The target is a bacterial molybdate transport system regulatory protein, or possibly one domain of it.

Target sequence: MGKDRFTMRLHLWLEGDGGVVFGPGRAQLLAKVQECGSLRKAAEELGMSYRAAWGKIKKTEELIGKPLLEQSGTRKDGYSLTAFGRRLLESYTEWFRYVEKVSLEKARELFPWDIKPFE

The site spans helices and neighboring loops, combining a cluster of basic side chains with exposed backbone and several nonpolar and aromatic patches. The design is a 93-residue minibinder that meets it with an N-terminal loop, a helix and three strands.

Starting binder sequence: PEFDYLLLEELLTKVADQVDVSKVLRGNTTYIDAHMRLKNGRKVVVAAKIVERGGKLSLYVDKGGRMVLVLVSRDPDEVIKRLAREIVDMYKQ

Here is the predicted structure of the unmutated complex.
Amino acid sequence: MGKDRFTMRLHLWLEGDGGVVFGPGRAQLLAKVQECGSLRKAAEELGMSYRAAWGKIKKTEELIGKPLLEQSGTRKDGYSLTAFGRRLLESYTEWFRYVEKVSLEKARELFPWDIKPFE
Amino acid sequence: PEFDYLLLEELLTKVADQVDVSKVLRGNTTYIDAHMRLKNGRKVVVAAKIVERGGKLSLYVDKGGRMVLVLVSRDPDEVIKRLAREIVDMYKQ
Repeated sequence: MGKDRFTMRLHLWLEGDGGVVFGPGRAQLLAKVQECGSLRKAAEELGMSYRAAWGKIKKTEELIGKPLLEQSGTRKDGYSLTAFGRRLLESYTEWFRYVEKVSLEKARELFPWDIKPFE
Repeated sequence: PEFDYLLLEELLTKVADQVDVSKVLRGNTTYIDAHMRLKNGRKVVVAAKIVERGGKLSLYVDKGGRMVLVLVSRDPDEVIKRLAREIVDMYKQ
């Protein structure tokens, strides 16, 4: 019964000549910043240093030529997403959900096994 | 716990000209994908995960399509160094 059960693992990211532009890790980071209003708190909750988190966001901003975060409120480390950052996060999330859905459906059609999403 | 992803990326430059470590936290598990452009120009992604339970960290590395447990430790720095070694060993030659 459960011995023929497999998990579909989907890796979905955008990259260019300069490397990874955007993927699931940066999407999670942006979502956490939106939730917390702070890059430092978002990084803490995700188990990464502030410097590492800032570096990931900055690299994407450099590769696409648009800011993803803007300072908000009176706190020095308070951040919110720019309009572009919100749209990028929403677009990636919708894209991933769509690709996951159709990929899972096709895999279940093609393979004889019980195939589950990754989680 | 906080994992030193900058150290991990630094250590992976031993085999790669470009390194980007992506991590996604879900519950007690950190899913890691190390995106690398190797020095020979080949692009690869190595998958790993770290499961935290009761203060213990279990490091799994994808080897040939299977998540292989390679270390159990309470020290996040030990986990990062071991992950780096596992990946470097895959591509050192």

All structures and binding effects here are computed rather than measured, and may be mistaken. Each variant is made from the baseline, the best design so far.

V24L+L25Y changes two neighbors in the binder's first strand. Val24 rests on target Pro24, while Leu25 lies against target Leu46 and hydrogen bonds through its backbone to target Gln28. The variant is a drop, predicted to bind the target far worse. No reliable pose emerges, so its contacts are unknown. Both side chains grow and may crowd the strand off the surface, but their effects cannot be separated.

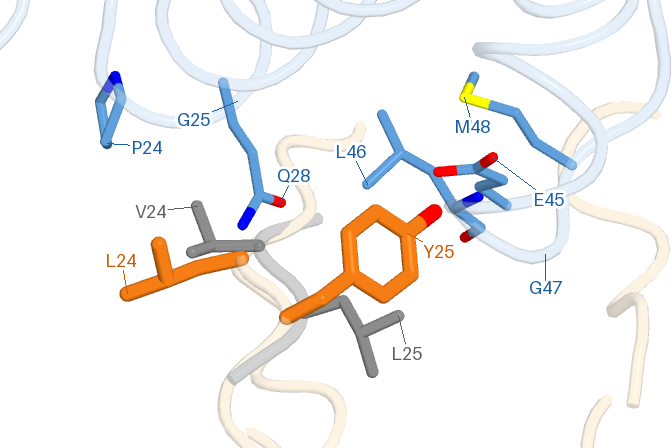
V24L+L25Y overlaid on the baseline pose, with old side chains in gray, new ones in orange, and target residues including Pro24, Gln28 and Leu46 in blue. In every panel, a dashed line is a polar contact in that particular model; the description keeps to bonds found in a majority of the models.

E2G+H35W replaces binder Glu2, a loop residue lying along target Gly47, Met48 and Ser49, and binder His35, which meets target Trp13 and Val20 from the second strand. In this variant, the predicted bond with the target is far weaker than in the baseline. The binder cannot be placed with confidence. Glycine may loosen the loop, tryptophan may be too large for its space, or both.

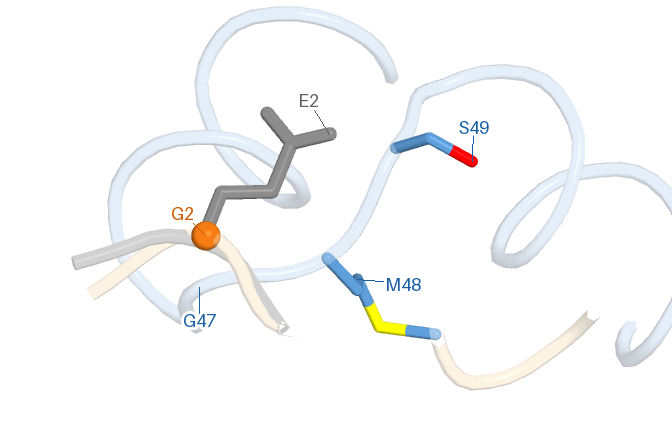
E2G overlaid on the baseline pose, beside target Gly47, Met48 and Ser49.

L6E+V24L alters binder Leu6, which leans from the first helix onto target Arg51 and Ala52, along with the valine over target Pro24. The computed verdict is a severely impaired binder. There is no dependable pose to inspect. V24L is now common to two large losses, which casts suspicion on it without isolating it.

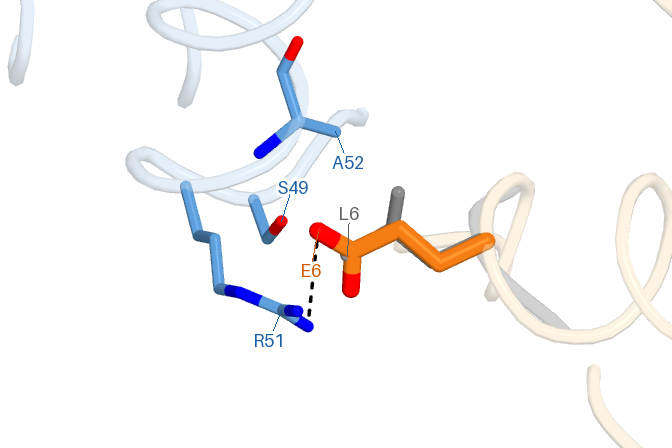
L6E beside target Ser49, Arg51 and Ala52.

D20P+V24L pairs the same valine change with replacement of binder Asp20, a first-strand residue that touches target Val20 and forms salt bridges with target Arg26 and Lys56. If these changes were made, binding would probably be badly compromised. Again no convincing pose appears. Proline cannot form salt bridges and lacks the backbone NH used in strand pairing, so it could do harm independently of V24L.

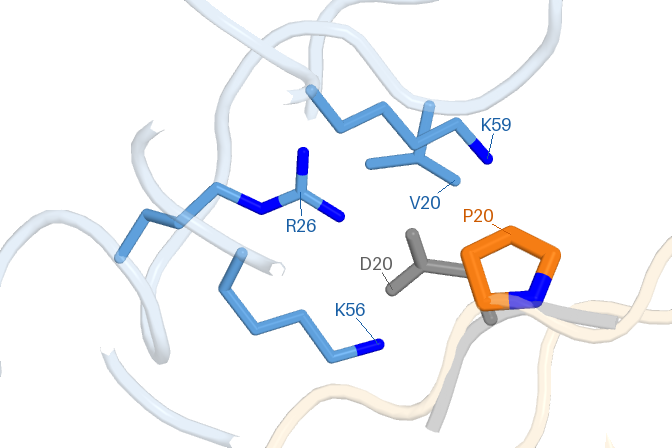
D20P superimposed on the baseline pose, near target Val20, Arg26, Lys56 and Lys59.

V24S changes only the binder valine that sits on target Pro24. For this variant, we'd expect binding to be far weaker than the baseline's. The bound arrangement is uncertain, but this time the loss belongs to one position. Valine is nonpolar and beta-branched, suited both to a strand and to a proline ring, and small, polar serine probably serves neither as well.

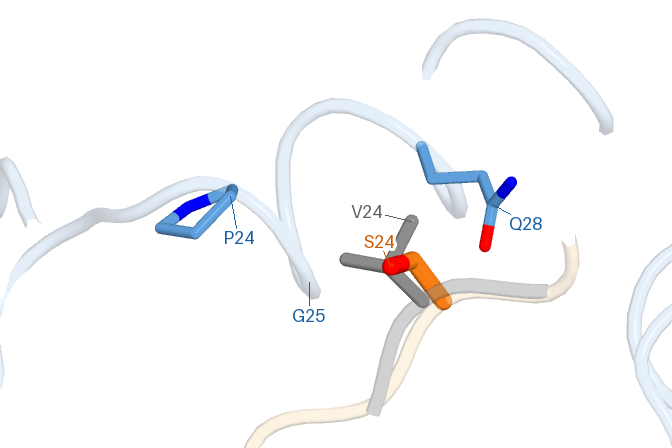
V24S superimposed on the baseline pose, near target Pro24, Gly25 and Gln28.

L6W+E9D changes the binder's first helix, where Leu6 contacts target Arg51 and Ala52 and Glu9 forms a salt bridge with target Lys56. Bearing these substitutions, the binder is predicted to bind much less strongly. It has no trustworthy pose. The indole may be too bulky, or aspartate, one methylene shorter than glutamate, may fall short of the lysine.

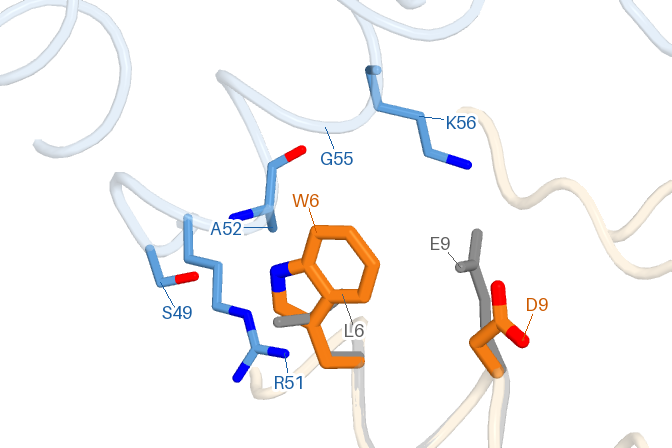
L6W+E9D overlaid on the baseline pose, with target Arg51, Ala52 and Lys56.

D33W replaces binder Asp33, in the second strand, which only grazes target Arg9 and His11. The variant is a keeper, predicted to bind the target far better. The new tryptophan lies against target His11. The gain may come from the added contact, from removing a carboxylate that is costly to shield from water without a close partner, or from both. D33W enters the baseline.

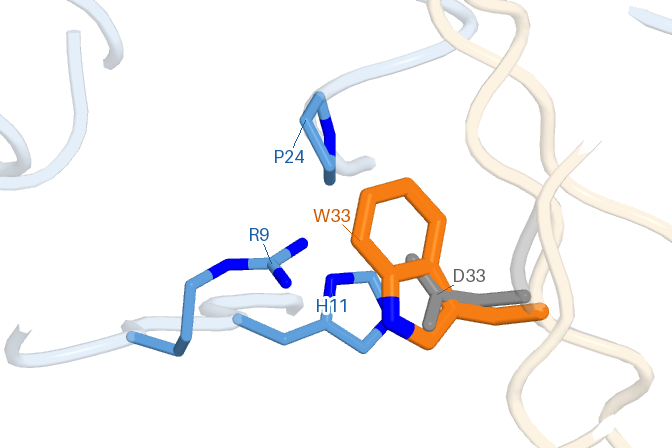
D33W with target Arg9, His11 and Pro24.

E2Y+H35V changes the binder glutamate along target Gly47, Met48 and Ser49, and the binder histidine against target Trp13 and Val20. The modelled bond with the target is far weaker than in the new baseline. Binder Tyr2 keeps target Met48 and Ser49 but loses Gly47, while binder Val35 retains both partners. Elsewhere, binder Lys23 gains packing against target Leu46 and Met48. These modest shifts do not explain so large a loss.

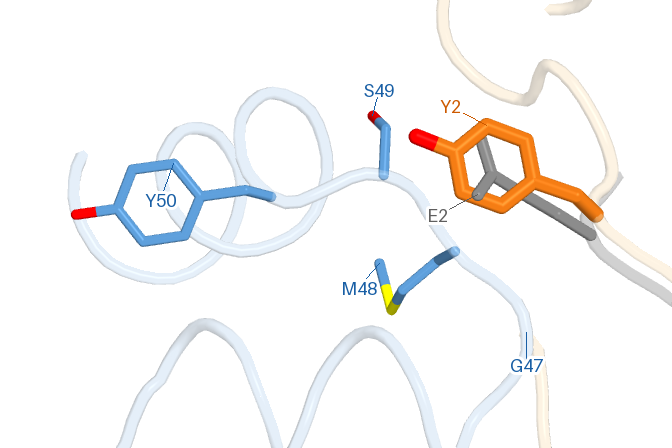
E2Y beside target Gly47, Met48, Ser49 and Tyr50.

L6M exchanges the binder leucine on target Arg51 and Ala52 for methionine. The predicted verdict is an impaired binder. Methionine touches the same residues, so the contacts offer no explanation. Possibly its more flexible chain costs more to hold in place.

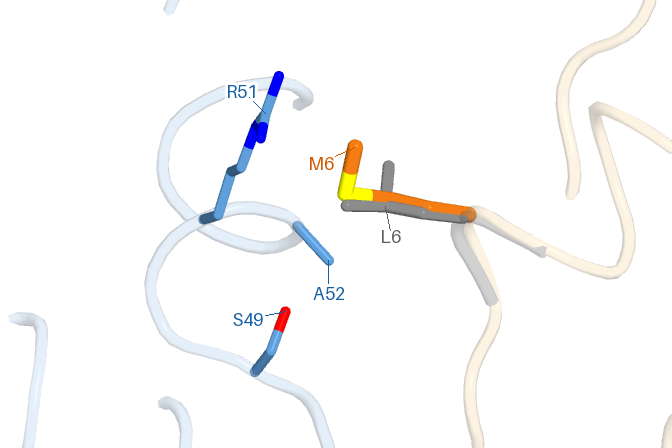
L6M near target Ser49, Arg51 and Ala52.

D20E lengthens the binder aspartate that touches target Val20 and pairs with target Arg26 and Lys56. If this change were made, binding would be expected to suffer greatly. Yet binder Glu20 keeps those interactions and adds packing against target Lys56. Charge alone appears insufficient, and the longer chain may have to adopt a strained shape to reach the same partners.

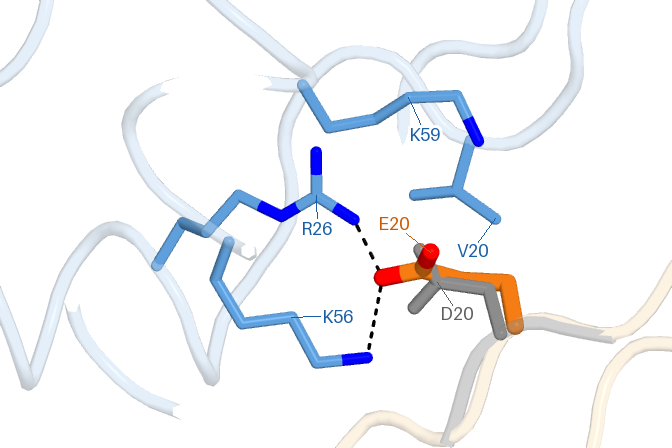
D20E among target Val20, Arg26, Lys56 and Lys59.

L6E+K23P changes the binder leucine on target Arg51 and Ala52, together with binder Lys23, which hydrogen bonds from the first strand to the backbone of target Leu46. We'd expect binding to be stronger than the baseline's. Binder Glu6 preserves the packing and adds a salt bridge to target Arg51. Binder Pro23 gives up the hydrogen bond and only brushes target Gly25 and Gln28. The charge pair could help, or proline could stiffen the backbone in a useful shape. The result also suggests that V24L drives the loss in L6E+V24L. Both L6E and K23P join D33W in the baseline.

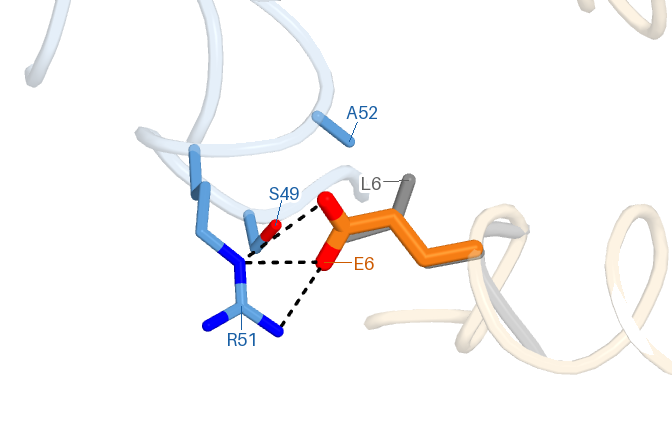
L6E with target Ser49, Arg51 and Ala52.

E6L+S22D restores leucine in place of the binder glutamate paired with target Arg51. It also replaces binder Ser22, a first-strand residue now in only faint contact with target Gly25, Arg26 and Lys56. With these substitutions, the binder is predicted to bind more strongly. Binder Leu6 still meets target Arg51 and Ala52, without the salt bridge, and binder Asp22 hydrogen bonds to the backbone of target Gly25. The bridge thus seems dispensable, and an acid near the target's basic cluster plausibly helps, though neither change is tested alone. Both are kept, so the baseline carries S22D+K23P+D33W.

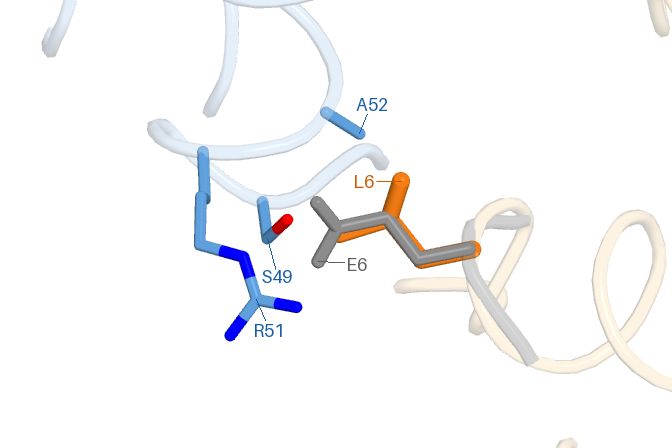
E6L with target Ser49, Arg51 and Ala52.

P23N+W33T replaces binder Pro23, which skims target Gly25, Gln28 and Met48, and binder Trp33, which lies on target His11. The prediction is no gain, no loss, and the baseline stands. Binder Asn23 remains peripheral, Thr33 scarcely reaches target His11, and binder His35 loses its hydrogen bond and packing with that histidine. Unless the two changes offset each other, the benefit of D33W may owe more to removing aspartate than to adding a ring.

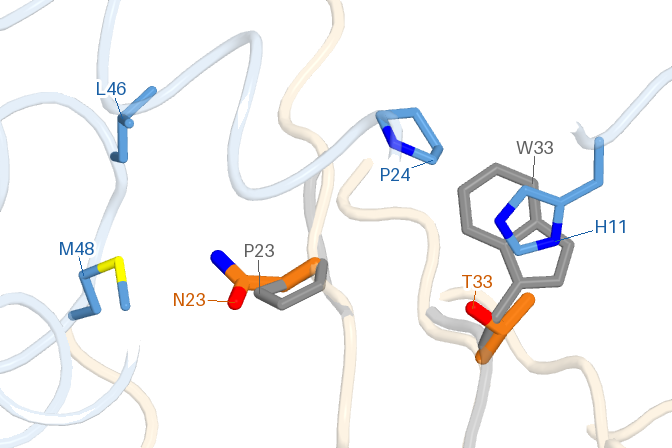
P23N+W33T with target His11, Pro24, Leu46 and Met48.

V24I+H35N changes the binder valine on target Pro24 and binder His35, which now hydrogen bonds to target His11 and nestles against His11, Trp13 and Val20. The computed bond with the target is weaker than in the baseline. Binder Ile24 stays on the proline, but Asn35 keeps only target Val20. Elsewhere, binder Arg26 gains a salt bridge with target Glu119. Lost contact with the target's aromatic rings is a plausible cause, although the larger isoleucine may contribute.

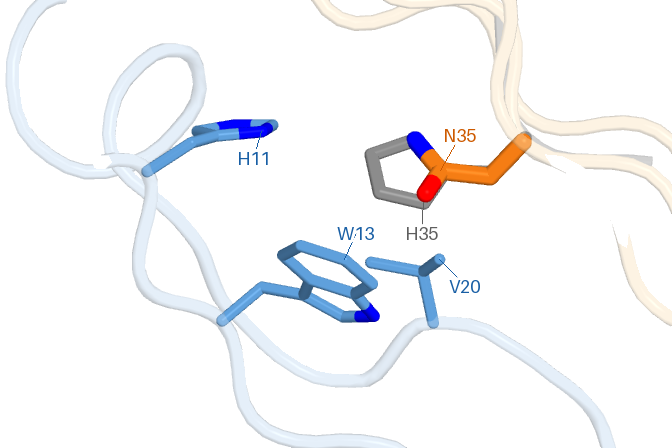
H35N beside target His11, Trp13 and Val20.

D20Y replaces binder Asp20, which in this baseline touches target Val20 and forms salt bridges with target Arg26, Lys56 and Lys59. The modelled verdict is a greatly impaired binder. The tyrosine lies against target Val20 and Arg26 and hydrogen bonds to the arginine, while binder Asp22 gains contact with target Pro24. The salt bridges from this position are gone, and a neutral ring probably cannot replace a compact charge.

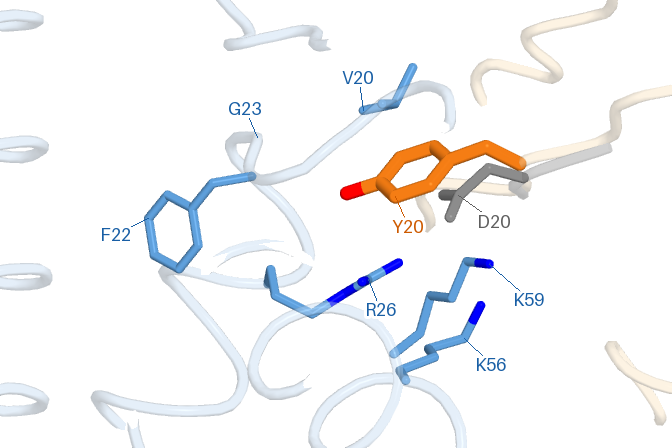
D20Y among target Val20, Arg26, Lys56 and Lys59.

D22E+W33Y changes the binder aspartate bonded to the backbone of target Gly25 and the binder tryptophan on target His11. If these changes were made, predicted binding would be essentially untouched. Binder Glu22 lies along target Gly23, Pro24 and Gly25, hydrogen bonds to the backbone of target Gly25 and Arg26, and forms a salt bridge with that arginine. Binder Tyr33 keeps contact with target His11, but binder His35 loses its hold on that residue. Gains and losses may cancel, and neither change is kept.

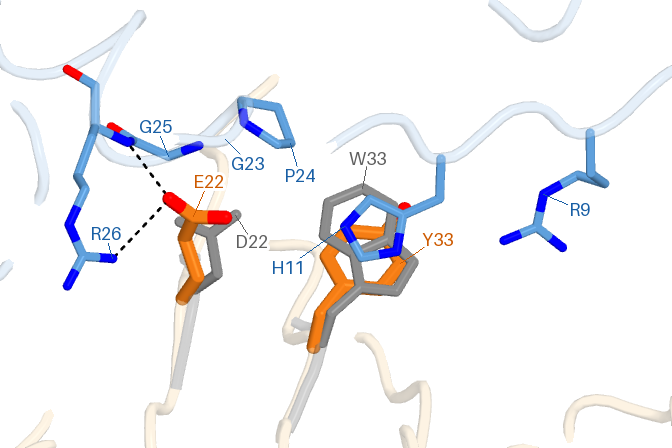
D22E+W33Y with target His11, Gly23, Pro24, Gly25 and Arg26.

The best design overall is S22D+K23P+D33W, which has a confidently modelled interface and is predicted to bind far better than the start.

Final binder sequence: PEFDYLLLEELLTKVADQVDVDPVLRGNTTYIWAHMRLKNGRKVVVAAKIVERGGKLSLYVDKGGRMVLVLVSRDPDEVIKRLAREIVDMYKQ

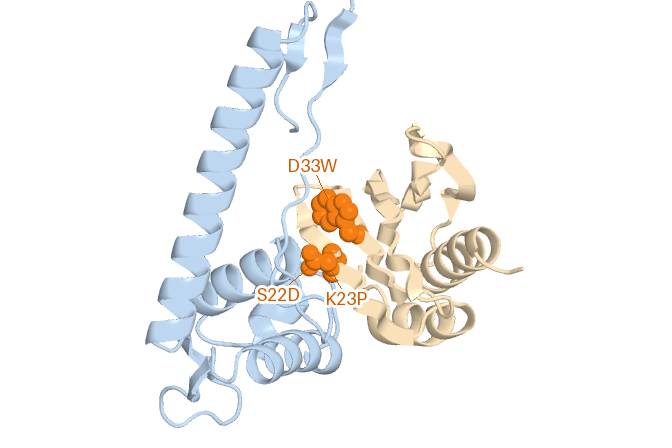
The whole final complex, with the target in pale blue, the binder in pale orange, and the side chains changed by S22D+K23P+D33W as orange spheres.

Against this target, the predictions favor a binder whose first strand fits closely and carries well-placed negative charge. Binder position 20 wants aspartate facing target Arg26, Lys56 and Lys59, and even glutamate is a poor substitute. Position 22 accommodates either acid beside the backbone of target Gly25. Position 24 favors valine on target Pro24: serine is very costly, and every variant with leucine or isoleucine there loses ground, though always alongside another change.

On the binder's second strand, the predictions favor keeping His35 against target His11, Trp13 and Val20, with the same caveat about paired changes. Binder position 33 is best without aspartate; tryptophan is favored over it, and threonine and tyrosine hold level in the combinations tried. Position 23 accepts proline or asparagine with little direct contact. In the binder's helix, Leu6 is preferred to methionine, and glutamate appears tolerable. Binder Glu2 and Glu9 are safest retained, although neither is tested alone. The main things to avoid are extra length or bulk at the closely fitted positions, and the assumption that more contacts mean stronger predicted binding.